Q: A tryptophan sits in a loop at the site of interest on this target, an NAD(P)-binding domain-containing protein from Leotiomyceta. What suits the surface around it?

The target is: MASLRVLIFGGNGGIGQLIVDSMLTRSWHVTSVIRDSRQKADALRLGPKKGPKADILVCDLARMKDEDASKILTQVKPNYVVFAAGSMTNVNAVDRDAAKKIIKAAVSTLEVTKFLMISFPASRRKKAPWWDNTDYQAFLDETRAYPEIAEAKLNADEYLVAMAKQRNDESPDSFQAISLRPSWLSNAPSGRVHLGKTKFSGRVSRADVAAVAVSLLSRSDASGWFDLVDGSDDVESAVNNAVQNNLNSIHGEDLEQMYCKVR

The starting nanobody is: QVQLVESGGGSVQAGGSLRLSCAASGVREGIFPNGWFRQAPGKQREFVAAIGRSDDFTYYADSVKGRFTITRDNAKNTMYLQMDSLKPEDTAVYYCNAIYYDDDGGFARYWGQGTQVTVSS

A: That tryptophan is target W184, and mutations in the binder probe its surroundings. All structures and binding effects here are computed, with no experimental check. Numbering runs sequentially along each chain, without an antibody scheme.

Q: What happens with Y101R+A108E, in CDR3?

A: Binder Y101 lies against target G86, S87, M88 and I149 and hydrogen-bonds to D95 and K153, while binder A108 only grazes the target. This candidate is predicted to bind far better and becomes the running best. R101 forms a salt bridge with target D95, though close to positive K153, and E108 forms another with target R206. Charge pairing probably contributes, but neither mutation can be credited alone.

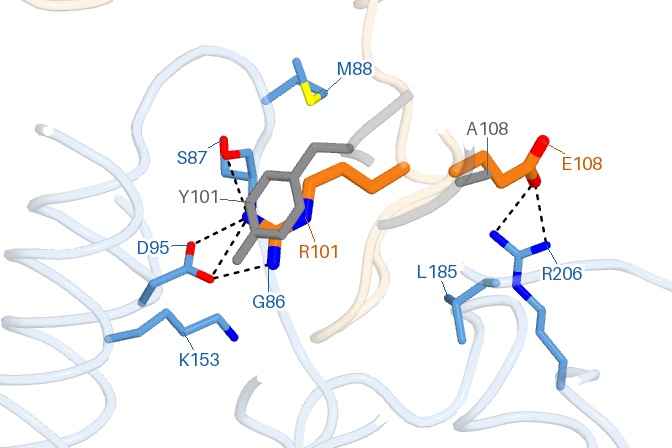
Y101R+A108E, with old side chains gray, new ones orange, and target residues, including D95, K153 and R206, blue. The close-ups each come from a single predicted structure, whose polar contacts are dashed; the text follows the consensus of the predictions, so the two can differ.

Q: And F32Y, in CDR1?

A: F32 rests on target M88. Predicted binding is about the same, so F32 stays. Tyrosine keeps that contact, and its hydroxyl apparently adds little.

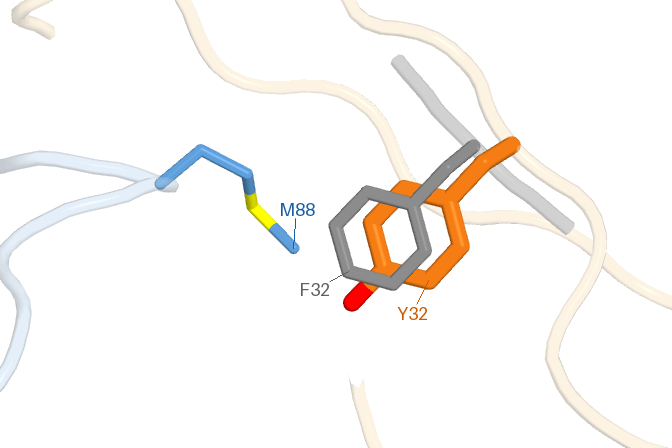
F32Y beside target M88.

Q: What about R101S?

A: R101 pairs with target D95 and hydrogen-bonds to the S87 backbone. Serine is superior by the score and is carried forward. It touches only target M88. Removing a bulky positive group near target K153 may outweigh the lost bonds.

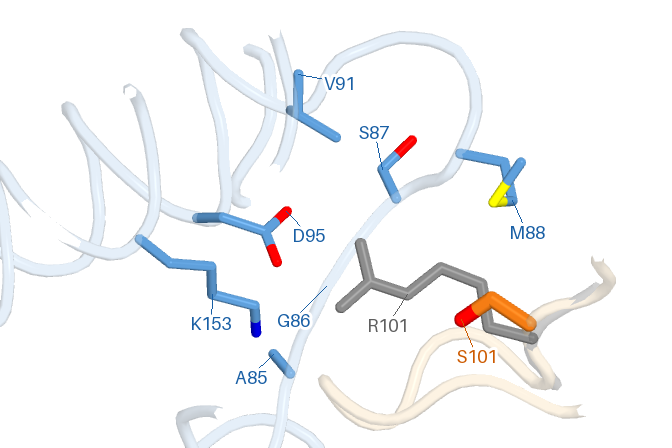
R101S near target M88, D95 and K153.

Q: How does E29D fare?

A: E29, in CDR1, has no lasting contact with the target. The prediction is essentially unchanged, as is the running best. Aspartate finds no partner either.

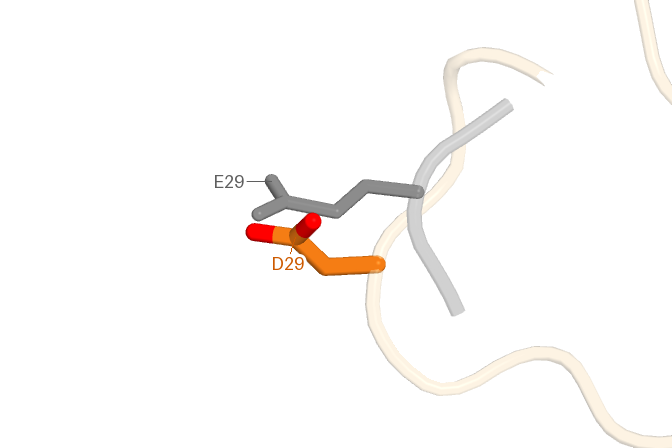
E29D, with no target residue near enough to draw.

Q: What does I99E do?

A: I99, in CDR3, nestles against target M88, Y146 and W184. The mutation is predicted to diminish binding sharply and is dropped. Glutamate still reaches the aromatic rings but sits near target E142, so it probably suffers from both greasy surroundings and repulsion.

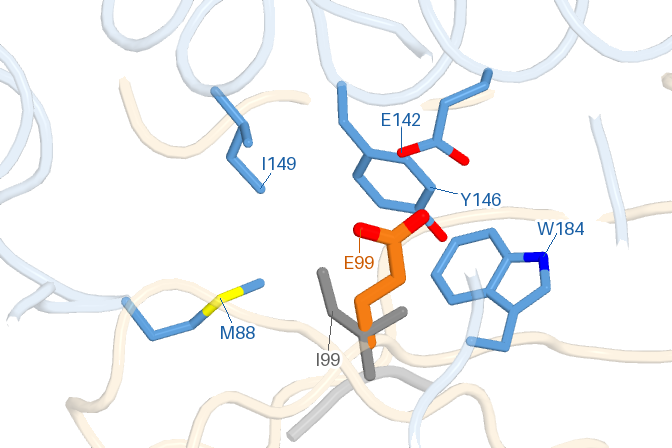
I99E among target M88, E142, Y146 and W184.

Q: And N34D+G52Y+Y59H, across CDR1 and CDR2?

A: N34 brushes target Y146, G52 has no stable contact, and Y59 leans on target P147. Together the mutations are expected to help, giving a new running best. D34 hydrogen-bonds to target Y146. Y52 bonds to the target's M88 backbone and lies against E148 and I149, while binder H59 keeps the P147 contact and bonds to E148. Filling space and adding polar partners may explain the gain, though the individual shares are unknown.

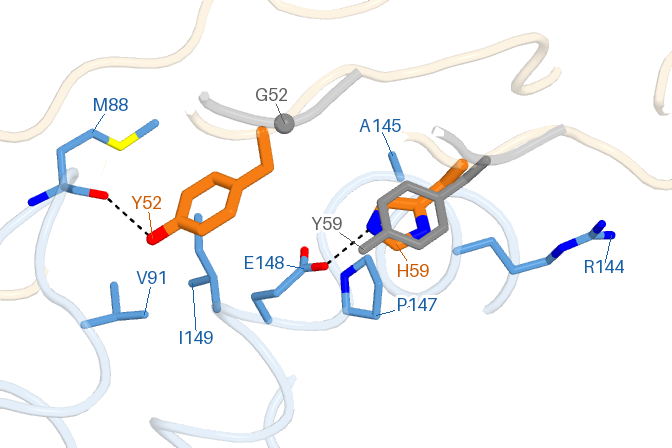
G52Y+Y59H with target M88, P147, E148 and I149.

Q: What comes of N97W+G105T+E108Y, all in CDR3?

A: N97 hydrogen-bonds to target Y146, the G105 backbone bonds to target K153, and E108 pairs with target R206. The candidate is far inferior by the score and is set aside. Its placement on the target is too uncertain for new contacts to explain why.

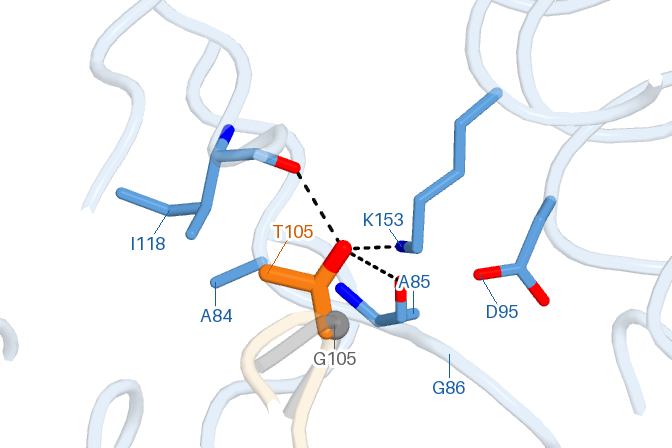
G105T near target A84, G86, I118 and K153.

Q: How about I99Y+E108W?

A: I99 occupies the target's M88, Y146 and W184 patch, and E108 meets target L185 and R206. This pair is expected to hurt greatly and is not kept. Y99 retains the patch and bonds to target E142. W108 spreads over target L185 to N187 but cannot form a salt bridge with R206, although binder D102 gains one. Lost charge or added bulk could be responsible.

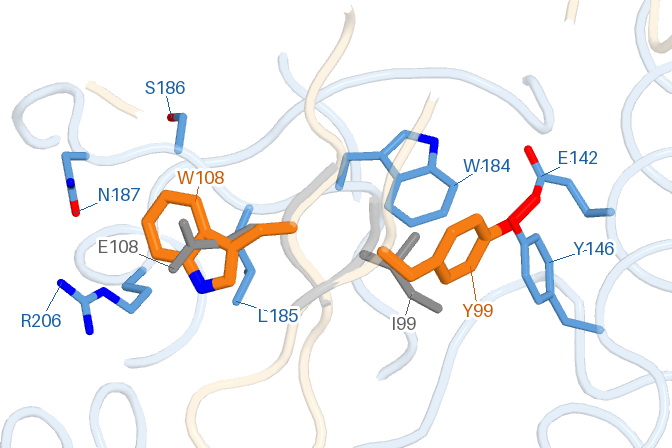
I99Y+E108W with target E142, W184, L185 and R206.

Q: What about D34I+D102R+D103E?

A: D34 bonds to target Y146. In CDR3, D102 and D103 make backbone bonds with target G14 and G86 respectively, and D103 pairs with target R35. The candidate is predicted to bind worse, so the aspartates stay. I34 loses contact, R102 brings positive charge near target R206, and E103 keeps the salt bridge but not the backbone bond. Any of these might contribute.

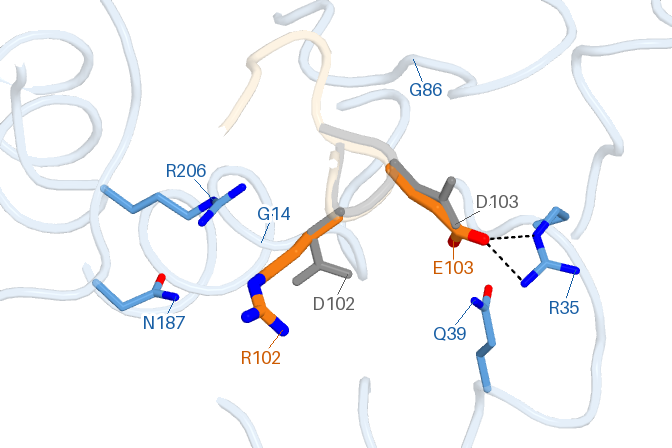
D102R+D103E near target G14, R35, G86 and R206.

Q: And A50I+F57H, in CDR2?

A: A50 touches target A145, and F57 touches target E148. The score holds roughly level, and neither mutation is adopted. I50 adds contact with target Y146 and H57 bonds to E148, but binder Y52 loses its bond to target M88, perhaps offsetting the gains.

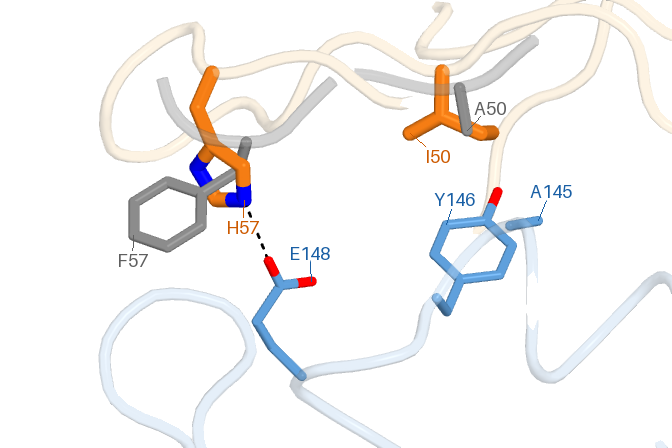
A50I+F57H beside target A145, Y146 and E148.

Q: How does H59K+D103W compare?

A: H59 bonds to target E148, and D103 pairs with target R35. These mutations are predicted to diminish binding, so the running best stands. K59 scarcely reaches the target, despite a charge that might suit E148. W103 lies against target R35 and S87, keeping the G86 backbone bond without the salt bridge. The lost polar pairings, along with lost contacts from binder Y52, are plausible causes.

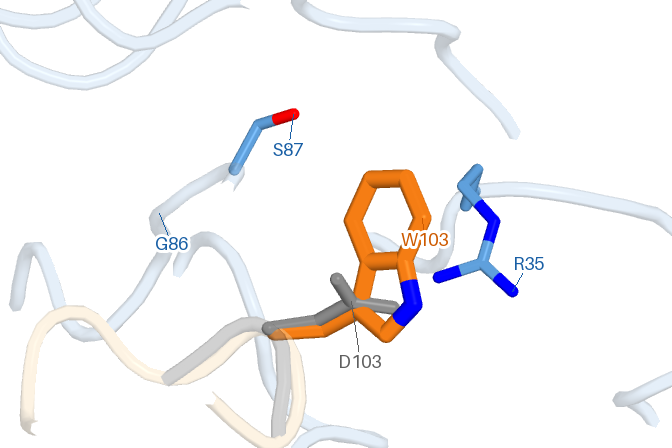
D103W with target R35, G86 and S87.

Q: What happens with N97A+G105L?

A: N97 bonds to target Y146, and the G105 backbone to target K153. Predicted binding is far worse, and the pair is discarded. Both bonds disappear, and L105 presses against target A84, A85, G86 and I118. This spot may have room only for glycine, which would also fit the G105T candidate, but both candidates remove N97 too.

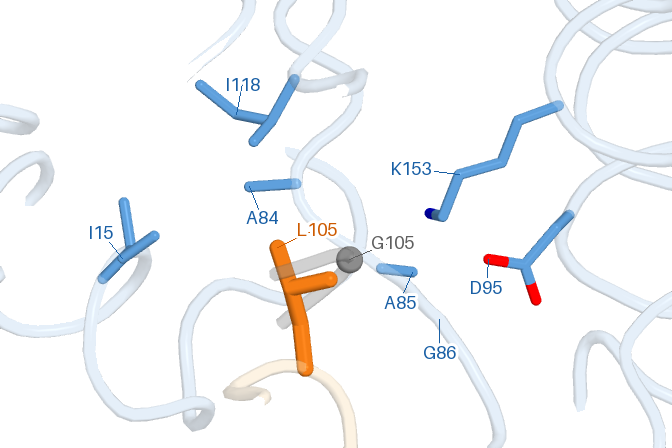
G105L among target A84, A85, G86, I118 and K153.

Q: And I99L+E108D?

A: I99 sits on the hydrophobic patch around target W184, and E108 pairs with target R206. No clear change is expected, so I99 and E108 remain. Leucine covers the same patch and aspartate keeps the salt bridge, suggesting that chemical character matters more here than exact shape.

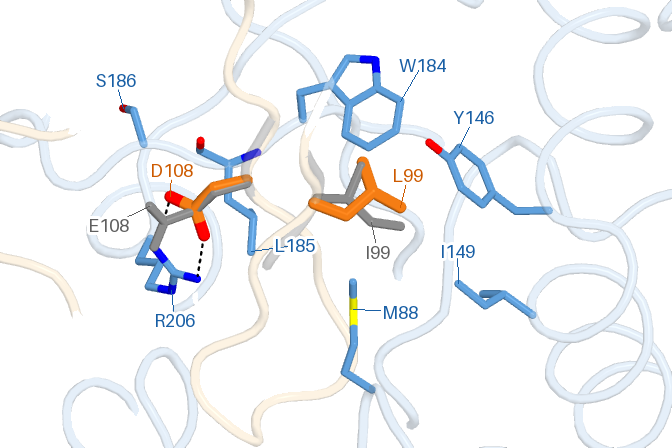
I99L+E108D with target M88, Y146, W184 and R206.

Q: What does Y52L do?

A: Y52 bonds to the target's M88 backbone and touches E148 and I149. The candidate roughly ties by the score, and tyrosine stays. Leucine contacts only I149, so the tyrosine's hydrogen bond appears dispensable.

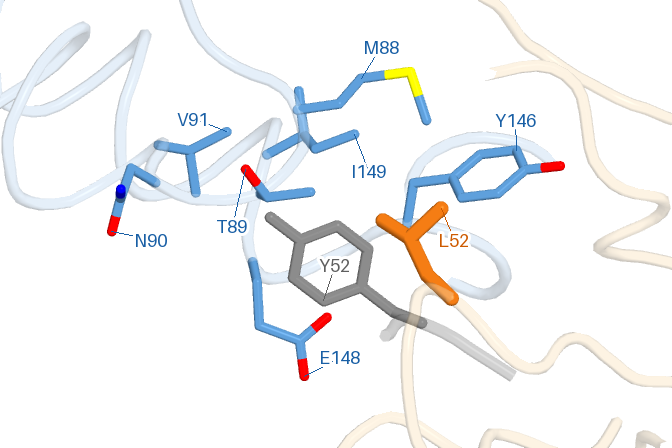
Y52L near target M88, E148 and I149.

Q: How about R53G?

A: R53, in CDR2, rests on target T89 and bonds to its backbone. The mutation is predicted to be about neutral and is not carried forward. Glycine loses that contact, while binder Y52 trades its bond to target M88 for bonding to E148, possibly compensating.

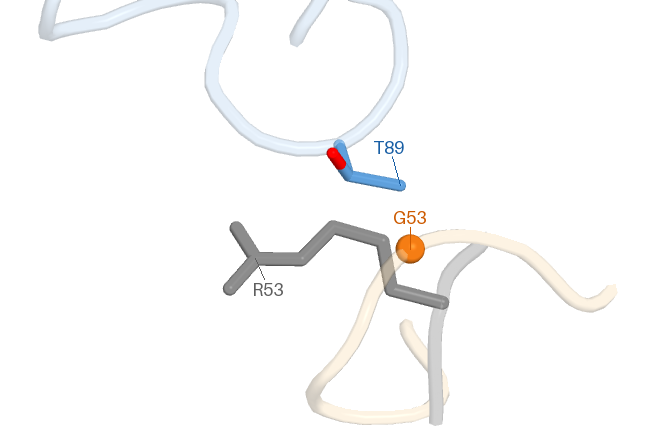
R53G beside target T89.

Q: Which design is best overall?

A: It carries N34D+G52Y+Y59H+Y101S+A108E relative to the start. It is predicted to bind far better than the starting nanobody, with a confidently modelled interface.

Its sequence is: QVQLVESGGGSVQAGGSLRLSCAASGVREGIFPDGWFRQAPGKQREFVAAIYRSDDFTHYADSVKGRFTITRDNAKNTMYLQMDSLKPEDTAVYYCNAIYSDDDGGFERYWGQGTQVTVSS

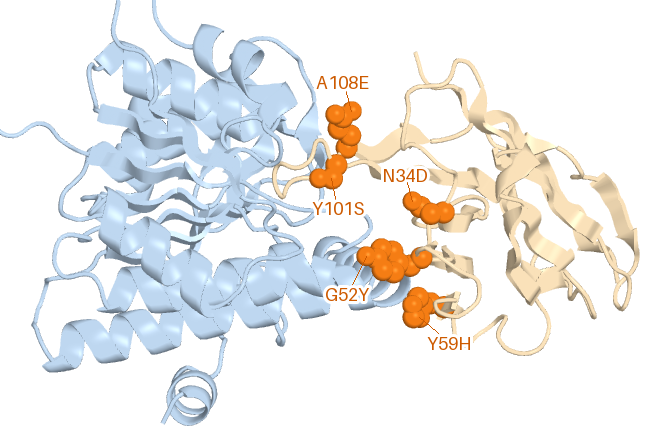
The whole final complex, with the target pale blue, the binder pale orange, and side chains that differ from the start as orange spheres.

Q: So what does this target want from a binder?

A: The predictions favor a CDR3 that combines hydrophobic packing with acidic side chains. That means isoleucine or leucine at binder position 99, against target M88, Y146 and W184, and glutamate or aspartate at 108, facing target R206. Binder D103 pairs with target R35, and serine is preferred to arginine at binder position 101. Binder D104, F107 and R109 engage target R206, W184 and E142 respectively, though no candidate tests them.

Outside CDR3, the predictions favor binder D34, Y52 and H59 as a group, contacting the target from Y146 to I149, with leucine tolerated at 52. The mutations at binder positions 29, 32, 50, 53 and 57 make little computed difference.

The clearest thing to avoid is negative charge at 99. On evidence from combined mutations only, the predictions also disfavor aromatics at 108, replacing the aspartates at 34, 102 and 103, lysine at 59, and giving up N97 while enlarging G105.